Reshaping a minibinder for a bacterial transducer protein

The target was a methyl-accepting transducer domain-containing protein from Bacillales, possibly just one domain of the full protein. The site ran lengthwise along its helices, where a strip of hydrophobic side chains was bordered by polar and charged ones.

This was the target sequence: MEDGLDLAKQQVSAMDATTVSFQVIDEKVKYIVNQLQQLTQDMNISQEKSGRVLQSVENISAVTQQSAAGSEEISASTLEQQQAFDSSRIKVKHLMQIANELHSQLERFKLHDESTRLN

The binder had 93 residues and laid two long helices against that strip. It started as: GAEKALKKISEKVDEENEVLERLRKKRHKLVKKLEESEDKAKKNPNPDTIDEAYKVLAELNKNIKKLFVAKKKIFKIFERLIKEKKKPAKPSA

Predicted structure:
């Protein structure tokens, strides 16, 4: 009788700590996903503006007939950034999928624990 | 156990958030500088205004590279979270 009650108290205490841990994870995951979404938008805006300004400055340079080594380096770096943006967008999409799956698994764990306790 | 692992992960999230916020603020300033430098190059095209625009572009590209590094670190944090979720329940007490 007492051993069964002590075991039940230990199980309830472990569930409370697990629930708090899941809430911390869920909060942090939601925060990270939001930050990555905003970051992806920021990087897209920066990439588009960088590309437009590069083209504008290249046109101006062509009119003034100025050729600079910096122009060639920036063009190569901008192309490299375009490839990195595309890769980053794919990775953010994958991260969002993982975050959604993690949230779904955490919610199912909570529902399973409540059903077990009610039994 | 799991509480220690989650506390460590939480500390890593705080560190990366601080880095991200700093980089995002700098990105915002660099975008404004880029717009200003482009306008100057359009209004007064000469080697100095053109070079200034290229310098701001280079600074923005460096900032973007640092953002990619921060994203990689965040992916590693998620990998650790997924591993922590998949661990069998530890015997504890």
């Amino acid at each position: 009788m007492e051993d069964g009650l002590d075991l039940a108290k230990q199980q309830v205490s472990a569930m409370d700590a697990t629930t708090v841990s899941f809430q911390v994870i869920d909060e942090k995951v939601k925060y990270i996903v939001n930050q990555l979404q905003q970051l992806t938008q920021d990087m897209n805006i920066s990439q588009e503006k960088s590309g437009r300004v590069l083209q504008s400055v290249e046109n101006i340079s062509a009119v003034t007939q100025q050729s600079a080594a910096g122009s060639e380096e920036i063009s190569a770096s901008t192309l490299e950034q375009q490839q990195a943006f595309d890769s980053s967008r794919i990775k953010v999409k994958h991260l969002m999928q993982i975050a959604n799956e993690l949230h779904s698994q955490l919610e199912r764990f909570k529902l399973h624990d409540e059903s077990t306790r009610l039994n | 156990g799991a509480e220690k692992a989650l506390k460590k992960i939480s500390e890593k999230v705080d560190e990366e958030n601080e880095v991200l916020e700093r980089l995002r603020k700098k990105r915002h300033k660099l975008v404004k500088k880029l717009e200003e430098s482009e306008d100057k190059a359009k209004k007064n095209p000469n080697p100095d205004t053109i070079d200034e625009a290229y310098k701001v572009l280079a600074e923005l590209n460096k900032n973007i590279k640092k953002l990619f590094v921060a994203k990689k670190k965040i992916f590693k944090i998620f990998e650790r979270l997924i591993k922590e979720k998949k661990k069998p329940a530890k015997p504890s007490a």

All the structures and binding effects described here were predicted by a model, and none was measured at the bench. At each step, a script made one or more swaps in the working design, meaning the best binder so far.

The first step paired R24Y with E38L, both in the binder's first helix. Arg24 had hydrogen-bonded to the target's Gln35 and Gln38 and formed a salt bridge with its Asp42, while Glu38 had rested on target Val53 and hydrogen-bonded to Ser56. The pair was predicted to weaken binding and was dropped. No reliable pose emerged, so lost polar contacts were only a plausible explanation.

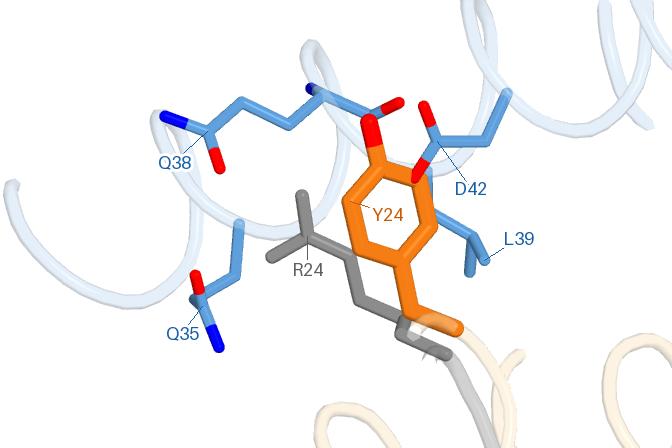
R24Y laid onto the earlier pose, with the old side chain gray, the new one orange, and target Gln35, Gln38, Leu39 and Asp42 blue. The close-ups each come from a single predicted structure, whose polar contacts are dashed; the text follows the consensus of the predictions, so the two can differ.

Next came D51F, L67I and I82E in the binder's second helix. Asp51 had no regular partner, Leu67 lay against target Leu39 and Met43, and Ile82 against target Ile98. Predicted binding was about the same, and the swaps were not kept. In a shifted pose, Ile67 held the same partners, while Phe51 and Glu82 made no lasting contact. Isoleucine seemed an adequate hydrophobic substitute at position 67.

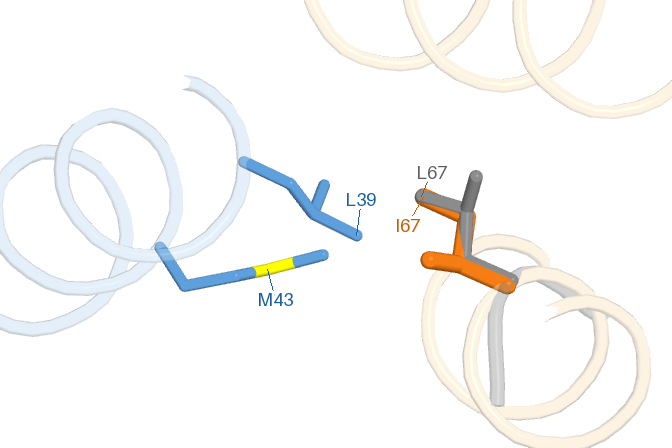
L67I beside target Leu39 and Met43, with the old binder laid onto the new pose.

The third step combined L67I with E38Q and Y54L. The binder's Leu67 and Glu38 had the contacts just described, and its Tyr54 nestled among the target's Leu54, Val57, Ser71 and Ile74. This combination was predicted to weaken binding greatly and was discarded. The model could not place the binder with confidence. Since L67I had been tolerated before, suspicion fell on losing the aromatic ring, the negative charge, or both.

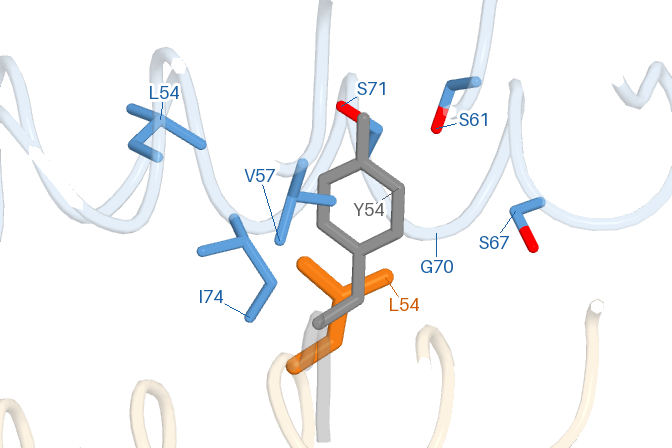
Y54L among target residues including Leu54, Val57, Ser71 and Ile74.

R24V then replaced the binder arginine that reached target Gln35, Gln38 and Asp42. It left predicted binding essentially unchanged, and arginine stayed. Val24 only grazed target Leu39, while elsewhere binder Asn61 gained a hydrogen bond to target Gln81. The salt bridge therefore looked dispensable, suggesting that the first step had suffered from tyrosine's bulk or from E38L.

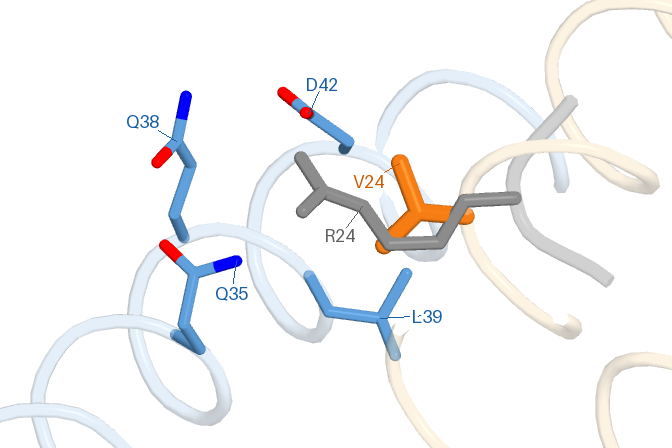
R24V facing target Gln35, Gln38, Leu39 and Asp42.

D51P changed an aspartate near the start of the binder's second helix that had no steady hold on the target. Binding was predicted to stay much as it was, so the swap was set aside. Proline found no partner either. It often disrupts helices, but is more easily accommodated near their beginnings, which may have applied here.

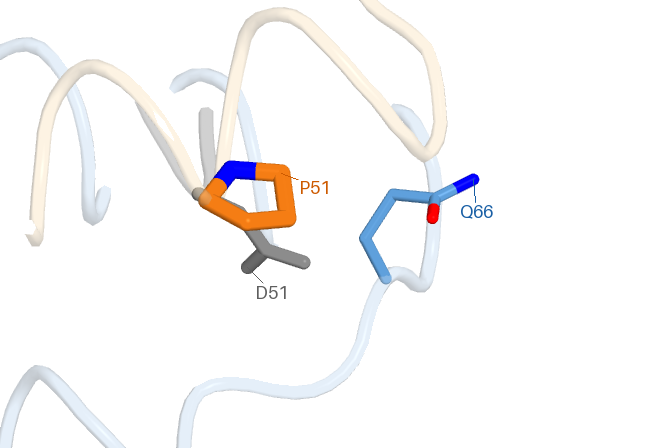
D51P near target Gln66.

At the same unengaged position, D51E lengthened the side chain and preserved its charge. The predicted effect was again neutral, and Asp51 remained. Glu51 merely brushed target Ala68 and Ala69. With aromatic, cyclic and acidic replacements all tolerated, this position probably lay outside the important part of the interface.

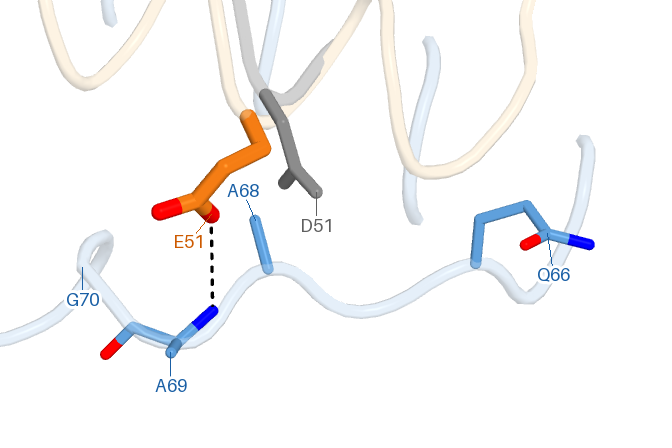
D51E with target Gln66, Ala68, Ala69 and Gly70.

Back in the binder's first helix, L34Y replaced a leucine that leaned on target Lys49 and Val53. The model predicted that this would weaken binding sharply, and leucine was retained. There was no trustworthy pose to inspect, but a large, rigid ring with a polar tip may have fitted poorly in a space suited to leucine.

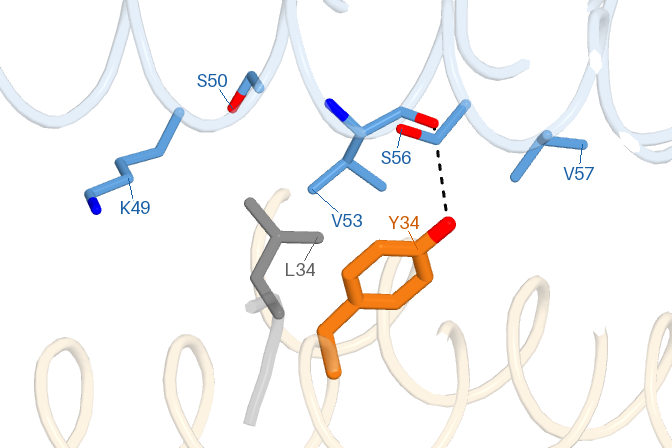
L34Y near target Lys49, Ser50, Val53, Ser56 and Val57.

E21Q turned an acid into an amide of similar size, where binder Glu21 had only skimmed target Tyr31 and Gln35. It was predicted to strengthen binding and entered the working design. Gln21 hydrogen-bonded to target Gln35, and packing changed at several other points. An amide can both donate and accept hydrogen bonds, which may have suited this uncharged polar patch better than a carboxylate did.

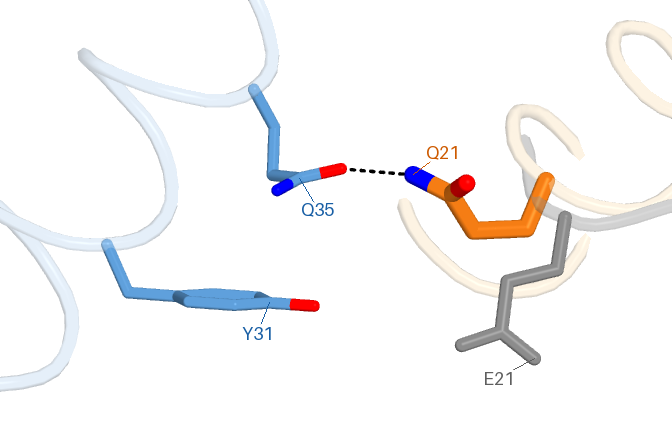
E21Q opposite target Tyr31 and Gln35.

The following step introduced two phenylalanines, L34F and Y54F. Binder Leu34 had been touching target Val53, and binder Tyr54 the target's Val57, Gly70, Ser71 and Ile74. Together the swaps were predicted to weaken binding severely, and neither was kept. The pose was uncertain, and this step alone could not separate the added ring at 34 from the missing hydroxyl at 54.

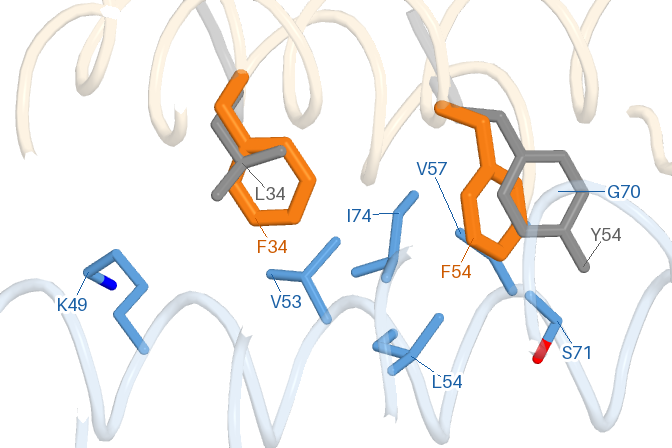
Y54F and L34F laid onto the earlier pose, near target Lys49, Val53, Val57, Ser71 and Ile74.

Near the binder's amino terminus, E3Q neutralized a glutamate that hydrogen-bonded to target Ser21. Predicted binding hardly moved, and the working design stood. Gln3 bonded to the same serine, so that contact apparently did not require a charge.

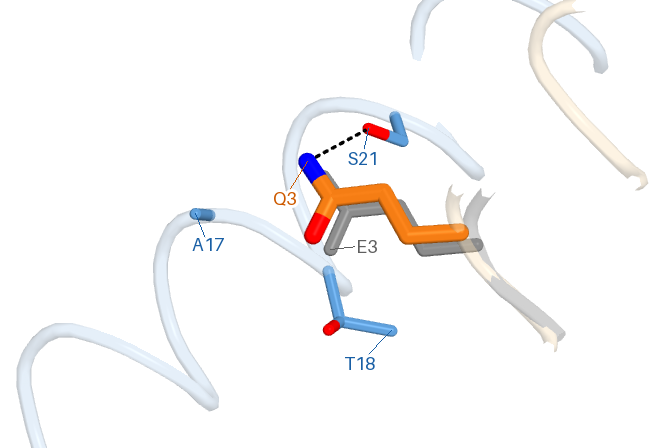
E3Q alongside target Ala17, Thr18 and Ser21.

L34F was then made alone, again replacing the binder leucine against target Val53. It was predicted to weaken binding greatly and was rejected. No dependable pose was found. This swap could account for the double phenylalanine result by itself, leaving the effect of Y54F unknown. Because tyrosine and phenylalanine both fared badly at 34, the likely problem was the ring's size or shape.

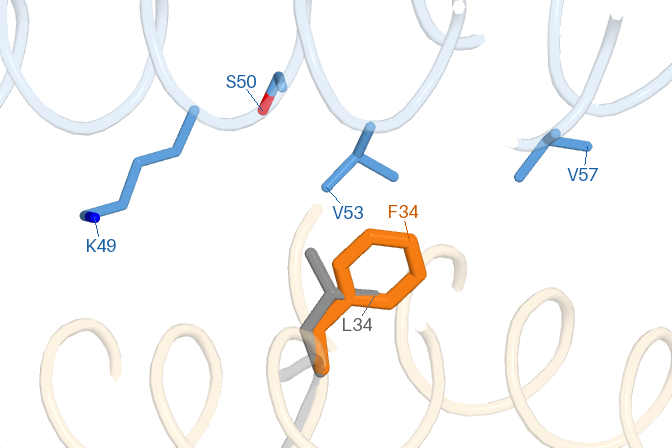
L34F beside target Lys49, Ser50, Val53 and Val57.

L20K, E38A and K71Q came together. Binder Leu20 had touched target Leu39. Binder Glu38 had a salt bridge to target Arg52 as well as its contacts with Val53 and Ser56, and binder Lys71 lay along target Leu39 while hydrogen-bonding to Thr40 and Ser88. Binding was predicted to weaken drastically, so all three were dropped. The binder's placement was unresolved. Putting a charge beside a hydrophobic residue or shortening two well-connected side chains could each have contributed.

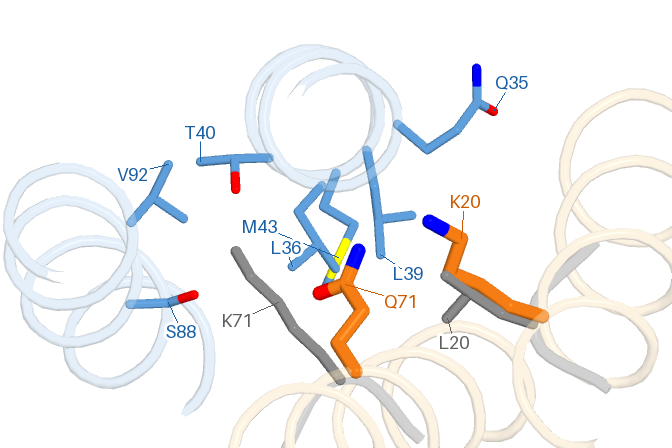
K71Q and L20K laid onto the earlier pose, near target Leu36, Leu39, Thr40 and Ser88.

The next swaps were N17S, N61D and P88N. Binder Asn17 had scarcely reached target Tyr31, binder Asn61 had hydrogen bonds with target Ser50 and Gln81, and binder Pro88 had no consistent contact. The set was predicted to strengthen binding, and all three were carried forward. The pose shifted, bringing Ser17 against target Ile32, Asp61 against target Lys91 and Asn88 against target Phe22. The binder's Ile9 and Ser10 gained packing on target Ile25, although its Gln21 lost the bond to target Gln35. An acid near a lysine may have helped, but no single swap could be credited.

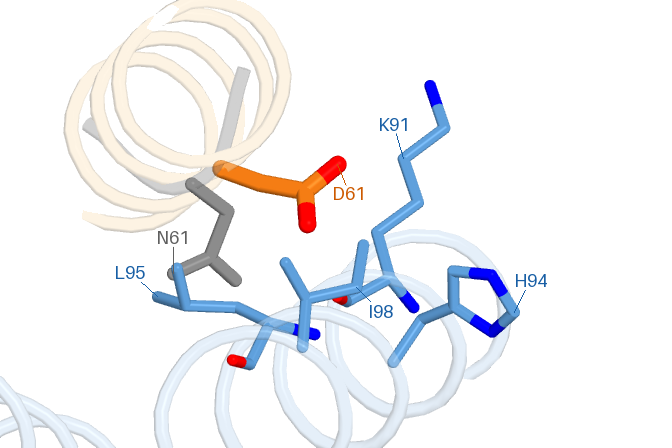
N61D with target Lys91, His94, Leu95 and Ile98, the old binder laid onto the new pose.

F75A removed a ring from the binder's second helix that, in this pose, rested on target Gln105 and Leu106. The swap was predicted to weaken binding by a wide margin, and Phe75 stayed. Ala75 made only glancing contact with target Leu95 and Leu102, and the binder moved, losing contacts made by its Tyr54, Ile64 and Lys71. The ring seemed to have been anchoring that particular arrangement.

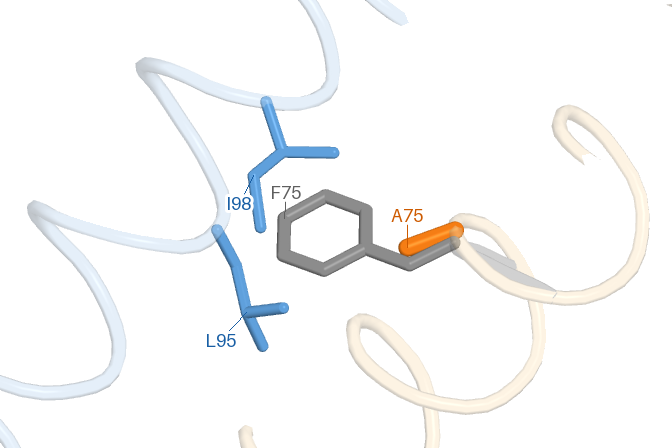
F75A near target Leu95 and Ile98, with the old binder laid onto the new pose.

V13L and E35L placed two leucines in the binder's first helix. Val13 had touched target Lys28, and Glu35 had formed a salt bridge with target Lys49. The model predicted that the pair would strengthen binding, and both joined the working design. Leu13 reached target Ile32, while Leu35 lay against Lys49 without the charge pairing. The pose shifted again, adding contacts from binder Tyr54, Phe75 and Phe78 to target Ile74, Ile98 and Ile32, respectively. Better hydrophobic packing, perhaps including the lysine's carbon chain, was a likely reason, though neither swap was tested alone.

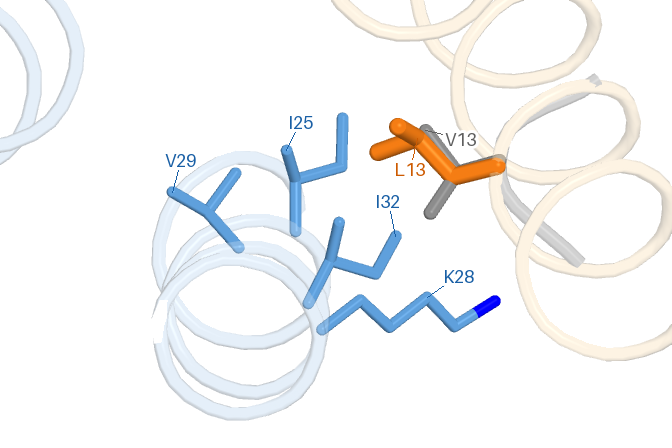
V13L among target Ile25, Lys28, Val29 and Ile32, with the old binder laid onto the new pose.

Another step combined E3Q, F68L and K86A. Binder Glu3 had been just within reach of target Ala17, binder Phe68 sat against target Phe85, and binder Lys86 had no stable partner. These swaps were predicted to weaken binding greatly and were discarded. The binder shifted, and none of the new side chains held a steady contact. Losing the packing between two aromatic rings was the likeliest cause, since E3Q had been neutral in an earlier design, but F68L was not isolated.

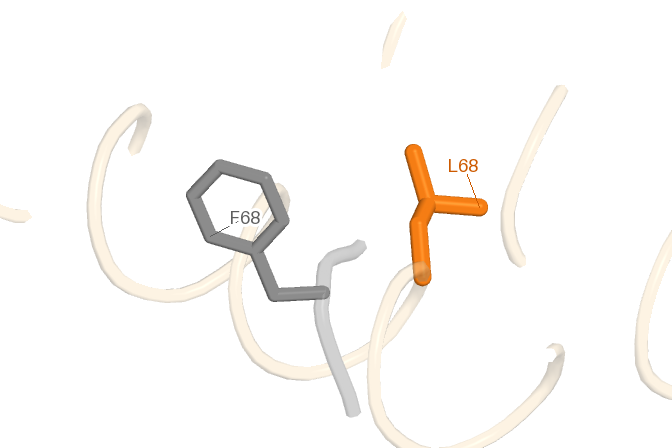
F68L with the old binder laid onto the new pose and no target residue close enough to draw.

F75A was then repeated on the current working design, in which binder Phe75 lay against target Leu95 and Ile98. This time predicted binding was about the same, and the swap was not adopted. Ala75 still touched Leu95, and the pose held. Perhaps the packing gained with the two leucines had made the ring less necessary. The cost of a swap evidently depended on the design around it.

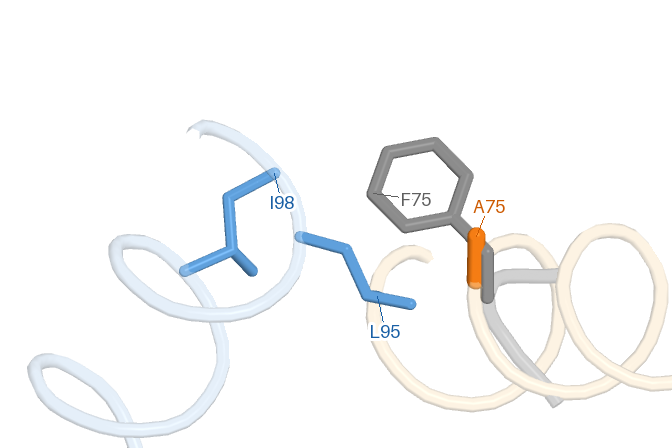
F75A beside target Leu95 and Ile98.

K85R exchanged one positive side chain for another, where binder Lys85 touched target Phe22 and Gln105 and hydrogen-bonded to the latter's backbone. No appreciable change in binding was predicted, and lysine remained. Arg85 lay against target Phe22 and Leu102 without that hydrogen bond, suggesting that either long side chain could serve here.

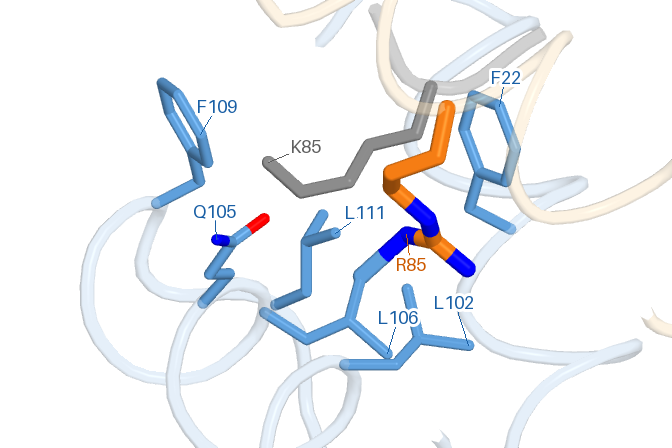
K85R among target residues including Phe22, Leu102, Gln105 and Phe109.

The best design overall was the one reached with V13L and E35L, which also carried E21Q, N17S, N61D and P88N. Together, these swaps were predicted to strengthen binding greatly over the start, with a confidently modelled interface. In that model, binder Ser17 hydrogen-bonded to target Gln35, binder Gln21 to target Tyr31 and binder Asp61 to target Ser77, so several partners had changed since those swaps were first kept.

Its sequence was: GAEKALKKISEKLDEESEVLQRLRKKRHKLVKKLLESEDKAKKNPNPDTIDEAYKVLAELDKNIKKLFVAKKKIFKIFERLIKEKKKNAKPSA

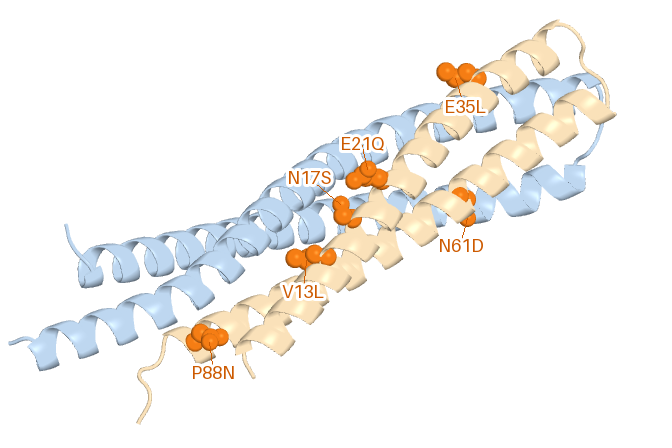
The whole final complex, with the target pale blue, the binder pale orange and side chains that differ from the start as orange spheres.

What the predictions favored for this target was a long hydrophobic seam with polar edges. On the binder's first helix, that meant aliphatic side chains: Leu6 against target Phe22 and Ile25, Leu13 against target Ile32, Leu35 against target Lys49, and especially Leu34 against target Val53. On the second helix, it meant rings, with Tyr54 near target Val57 and Ile74 and Phe68 on target Phe85, although the evidence for both came from combined swaps. The binder's Leu57, Ile64, Leu67, Phe78 and Leu81 filled out the seam, and its Phe75 mattered in one pose but little in another.

Along the edges, the predictions favored a neutral amide at binder position 21 and, as a group, Ser17, Asp61 and Asn88. The binder's Glu38 and Lys71 seemed worth keeping for their bonds to target Ser56 and Ser88, though neither was changed alone, while positions 3, 24, 51 and 85 accepted at least some substitution. The clearest thing to avoid was an aromatic ring at binder position 34. More tentatively, the predictions argued against a charge at 20 and against shrinking the rings at 54 or 68 to leucine.